Scientist: How does a nanobody grip a surface where leucines, alanines and prolines lie among charged glutamates and arginines? It has to cover the greasy parts without stranding a charge away from water. The target is a polymerase nucleotidyl transferase domain-containing protein from Meiothermus, or possibly one domain of it.

The target sequence is: MTIRERILKQLDALSPAQLAELLDDLEARTRPPLNKEAVLALREPIRALAQRYGVERLWLFGSVVRGTAQAGSDVDFLAQFARAKLEDRLDFKEGLEALLGWPVEVVEVAHLHPEVQESIWAEAVEL

The starting nanobody is: EVQLVESGGGVVQPGGSLRLSCVASRIIFSLYMFAWYRQTPGNQRDWLATITTRGRAFYADSVKGRFTVSRDNAKNTVYLQMNSLRPEDTALYYCRDIYFDYWGQGTLVTVSS

Colleague: Every structure and every effect on binding discussed here is computed, not measured. Numbering runs sequentially along each chain, not by an antibody scheme.

The site is mostly helical, with a stretch of loop. In the binder's CDR1, L31 rests on target E27 and T30, Y32 on target P32, and M33 on target L42. Framework Y37 hydrogen-bonds to target E44, and W47 covers target E44, P45 and A48. In CDR2, T52 and F58 meet the patch around target L99. In CDR3, R96, I98 and Y99 between them reach target P32, A38, A41 and L42.

Scientist: Call the best design so far the template, with every mutation made in the binder. Would F58->Y + R96->G + I98->V be predicted to bind more weakly than the starting template, or more strongly?

Colleague: Far more weakly, by prediction. Binder F58 lies against target L49, A98 and L99, where tyrosine would bring a hydroxyl into nonpolar surroundings. The other two mutations trim side chains that cover target A41 and L42. No reliable bound structure emerges, so either explanation is conjecture.

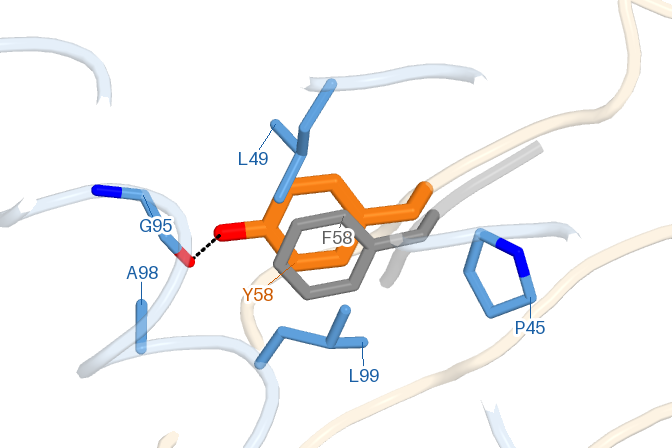
Binder F58->Y near target L49, A98 and L99, with the old side chain gray, the new one orange and target residues blue. Dashes in these pictures mark polar contacts in a single prediction; a bond that most other predictions lack is treated as absent in the text.

Scientist: Good or bad for binding: Y99->R?

Colleague: Very bad, by prediction. The tyrosine touches target P32 and A38. Arginine keeps P32 and hydrogen-bonds to the backbone of target P33, but leaves A38. Binder L31 also loses target T30, and binder Y32 loses target P32. The new bond apparently cannot repay that lost packing.

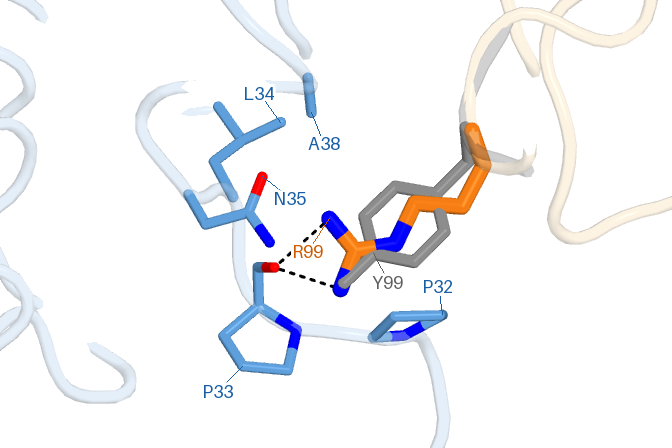
Binder Y99->R beside target P32, P33 and A38.

Scientist: Does Y99->R + D101->V reduce binding?

Colleague: Yes, it is predicted to reduce it sharply. Binder D101, in CDR3, has no lasting contact to lose, and replacing it does not rescue the arginine variant. The candidate's placement is too uncertain to say what either new side chain touches.

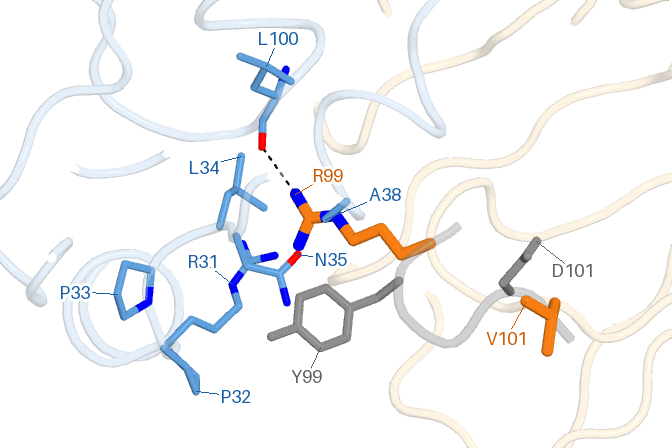
Binder Y99->R + D101->V near target P32, P33, A38 and L100.

Scientist: I'm worried R96->S + Y99->N might wreck binding. Should I be?

Colleague: Yes, binding is predicted to worsen greatly. Binder R96 leans on target A41, and Y99 on target P32 and A38. Short polar replacements may cover these nonpolar residues poorly, but there is no dependable complex to check that against.

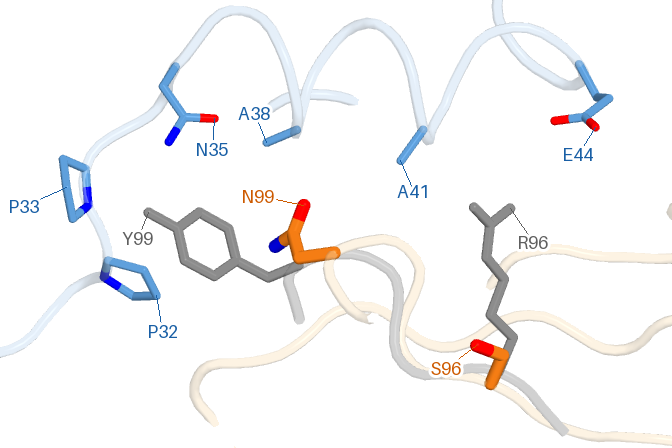
Binder R96->S + Y99->N, laid onto the earlier design's pose, near target P32, A38 and A41.

Scientist: Would F58->L + R96->T make predicted binding weaker or stronger?

Colleague: Much weaker, as modelled. Leucine stays hydrophobic but lacks the broad ring that spans target L49, A98 and L99, and threonine has less reach toward target A41 than arginine. The new contacts are unresolved, and the blame cannot be divided.

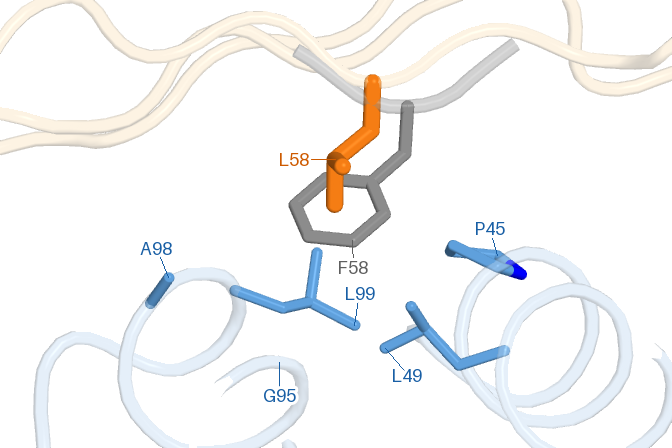
Binder F58->L facing target L49, A98 and L99.

Scientist: Is T50->I + I98->N good or bad for binding?

Colleague: Bad, with a large predicted loss. Binder T50, in CDR2, only grazes target L42, P45 and L99, while I98 sits on target A41 and L42. Isoleucine might crowd the first spot, and asparagine would put an amide on a greasy surface. Without a trustworthy structure, both remain guesses. The starting design is still the template.

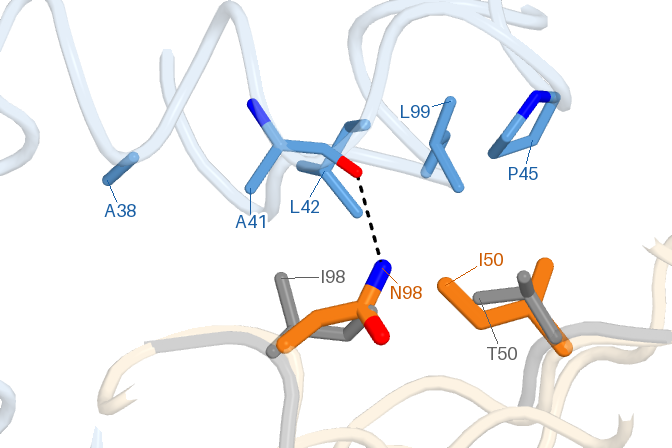
Binder T50->I + I98->N near target A41, L42, P45 and L99.

Scientist: Does L31->W + Y32->H + D101->V reduce binding?

Colleague: No, it increases predicted binding, and this candidate becomes the template. Tryptophan keeps leucine's contacts with target E27 and T30, extends over R31 and P32, and hydrogen-bonds to the E27 backbone. Binder H32 gives up the tyrosine's hold on target P32, and V101, like the aspartate, finds no stable partner.

Elsewhere, binder I28 gains target E27, binder I98 gains target A38, and binder R54 comes near the similarly positive target R31. The broad indole is a plausible source of the gain, but three mutations arrive together.

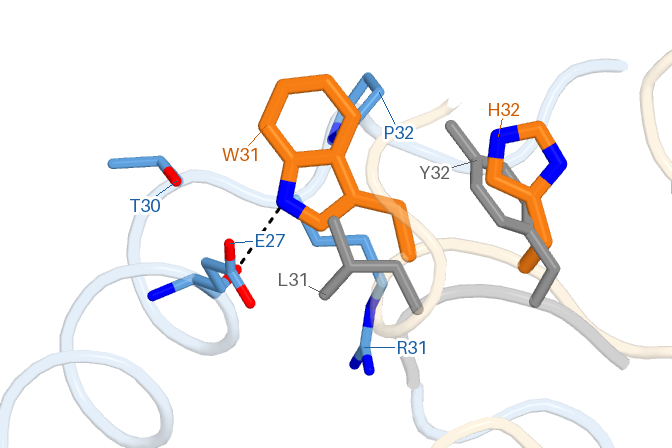
Binder L31->W + Y32->H beside target E27, T30, R31 and P32.

Scientist: Should I worry that W31->F + R96->I + I98->F might wreck binding?

Colleague: Yes, it is expected to fall steeply. Phenylalanine lacks the indole NH that could donate a bond to the target E27 backbone. At binder position 98, a ring may fit poorly where isoleucine meets target A38, A41 and L42. Binder R96 only brushes A41 in this template. The candidate has no convincing bound arrangement to test these ideas.

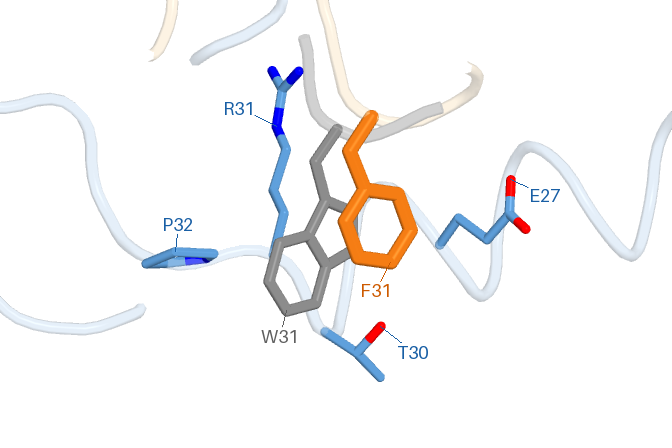
Binder W31->F beside target E27, T30, R31 and P32.

Scientist: Would I28->M + R56->T + F58->Y be expected to bind more weakly than the template, or more strongly?

Colleague: Far more weakly, according to the prediction. Binder I28, in CDR1, contacts target E27, and R56, in CDR2, contacts target A98. Where the replacements settle is unclear. Tyrosine at 58 again appears in a losing candidate, which suggests that the leucine patch dislikes a hydroxyl, though it is again not the only change.

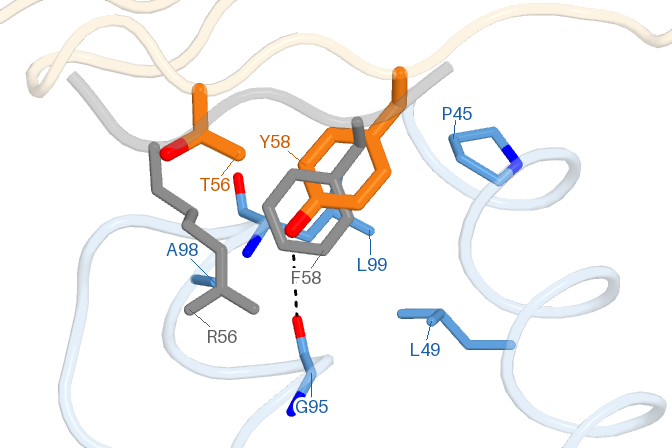
Binder R56->T + F58->Y near target L49, A98 and L99.

Scientist: Good or bad for binding: W31->L + R56->N?

Colleague: Neither, by prediction, so the template stays. Leucine retains target E27 and T30 but drops R31, P32 and the backbone bond, and N56 just skims target A98. Binder I28 and S30 also let go of target E27. In return, binder H32 reaches target P32, F58 reaches target P45, and R54 is no longer close to target R31. The gains may offset the losses.

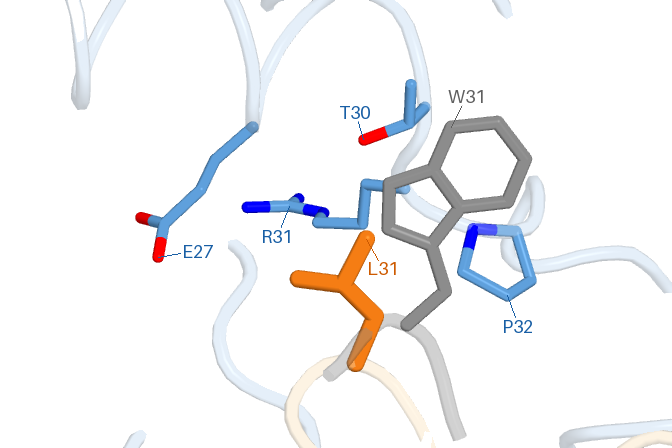
Binder W31->L near target E27, T30, R31 and P32.

Scientist: Does I28->L + F58->L reduce binding?

Colleague: Yes, the computed drop is large. Both positions stay hydrophobic, so shape may matter where binder I28 meets target E27, or where F58 meets target L49, A98 and L99. The candidate cannot be placed with confidence, so contacts do not settle it.

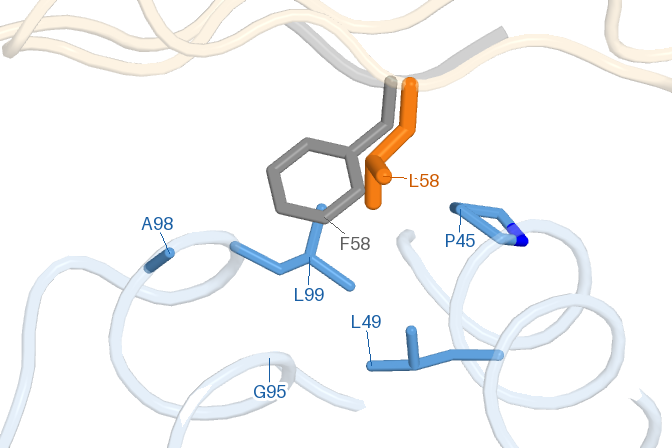
Binder F58->L near target P45, L49, A98 and L99.

Scientist: I'm worried about what I28->F + Y99->P might do to binding. Should I be?

Colleague: Yes, binding is predicted to worsen. Phenylalanine loses isoleucine's contact with target E27. Binder Y99 touches target L34 and A38 in this template, whereas proline keeps only A38, and binder I98 slips off that alanine. Proline's restricted backbone may reshape CDR3, though either mutation could be responsible.

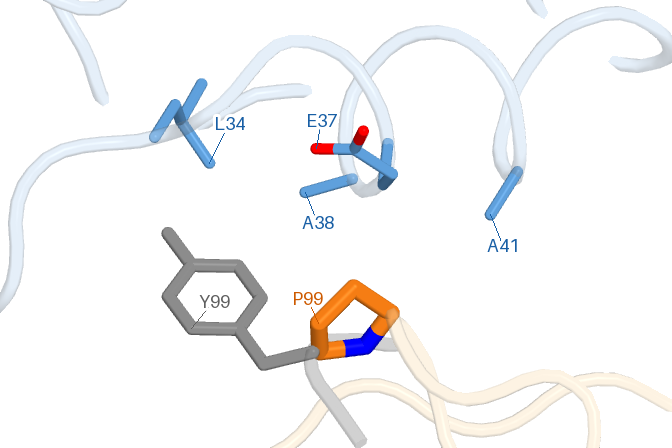
Binder Y99->P near target L34, E37, A38 and A41.

Scientist: Would T52->N + R54->G make predicted binding weaker or stronger?

Colleague: Stronger, as computed, and both CDR2 mutations enter the template. Threonine rests on target L99, whereas asparagine hydrogen-bonds to the backbone of target A98, showing how even a nonpolar residue offers a polar partner. Glycine removes the positive charge near target R31. The bond, the relief of repulsion, or both may outweigh binder F58 losing target L49.

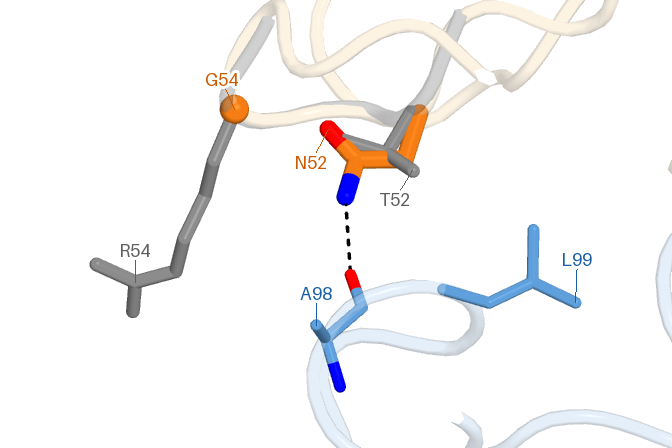
Binder T52->N + R54->G with target A98 and L99.

Scientist: Is R96->I good or bad for binding?

Colleague: Neither, as modelled, and the template keeps arginine. Isoleucine loses the contact with target A41, and binder Y37 loses its hydrogen bond to target E44. The contacts do not explain why that costs so little. The result does caution against blaming position 96 for the earlier combined losses.

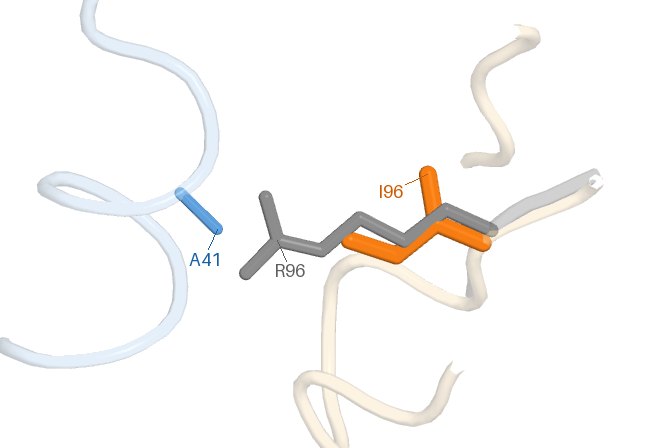
Binder R96->I beside target A41.

Scientist: Does W31->L on its own reduce binding?

Colleague: Yes, predicted binding falls a long way. Here tryptophan spans target E27, T30, R31 and P32, with hydrogen bonds to E27 and, through its own backbone, to R31. Leucine merely touches E27. Binder I28, T53 and F58 also lose contact with target E27, R31 and A98, respectively.

This isolates position 31 and suggests that tryptophan helps seat both CDR1 and CDR2. The same reversal is tolerated alongside R56->N in the earlier template, so its cost seems to depend on CDR2.

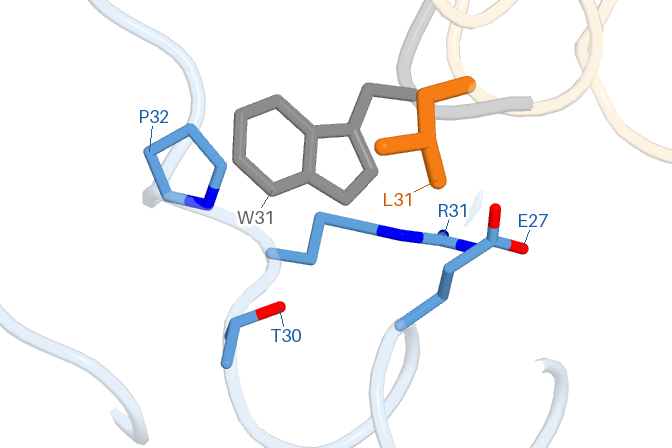
Binder W31->L with target E27, T30, R31 and P32.

Scientist: I'm worried Y99->T might wreck binding. Should I be?

Colleague: No, it is predicted to enhance it, and threonine joins the template. The tyrosine here contacts only target P32, while threonine lightly brushes target A38. Binder M33 loses target L100, and I98 loses target A38, so the contacts do not account for the gain. Perhaps a compact, branched residue suits this loop, where arginine is long and charged and proline constrains the backbone.

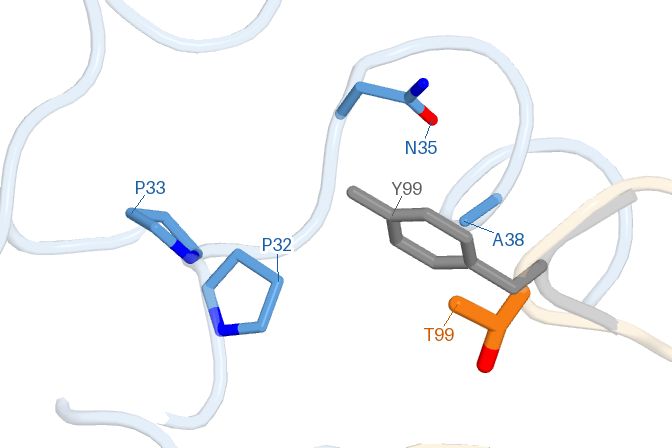
Binder Y99->T near target P32, P33, N35 and A38.

Scientist: Would S30->G + R96->V be predicted to bind more weakly than the template, or more strongly?

Colleague: More weakly, as modelled, so neither is kept. Binder S30 hydrogen-bonds to target E27, and glycine substitutes a bond from its backbone. Valine loses target A41, and binder Y37 again loses its bond to target E44. Binder W31 gains a bond to target T30, and M33 regains target L100, apparently without compensating. Since R96->I has similar losses at little cost, glycine's flexibility is a suspect, but it is not isolated.

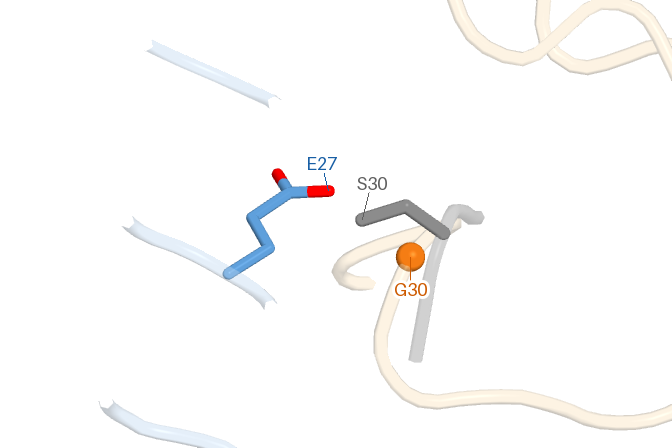
Binder S30->G beside target E27.

Scientist: Which design comes out best overall?

Colleague: The one carrying L31->W + Y32->H + T52->N + R54->G + Y99->T + D101->V. It is predicted to bind far better than the start, and its interface is modelled with confidence.

Its sequence is: EVQLVESGGGVVQPGGSLRLSCVASRIIFSWHMFAWYRQTPGNQRDWLATINTGGRAFYADSVKGRFTVSRDNAKNTVYLQMNSLRPEDTALYYCRDITFVYWGQGTLVTVSS

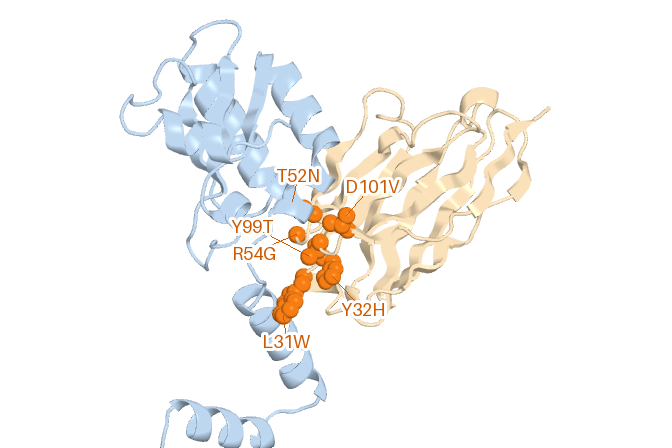
The final complex, with the target pale blue, the binder pale orange and side chains that differ from the start as orange spheres.

Scientist: What does this target want from a binder?

Colleague: The predictions favor tryptophan at binder position 31, spread over target E27, T30, R31 and P32, with binder I28 and S30 also holding E27. In CDR2, they favor N52, bonded to the target A98 backbone, together with G54, which removes a like charge near target R31. Binder T53 hydrogen-bonds to that arginine.

The favored design covers the nonpolar surface with binder M33 on target L42 and L99, F58 on target A98 and L99, and I98 on target A41 and L42. Binder V101 now meets target E37 and A41, while framework Y37 and W47 engage target E44. Position 99 does better with threonine than tyrosine, and 96 tolerates isoleucine.

The predictions argue against arginine at 99 and, with this CDR2, leucine at 31. Every candidate that replaces binder F58, I98 or I28 also fares worse, though always with other mutations present, so the safer choice is to keep the plain aromatic ring and both isoleucines.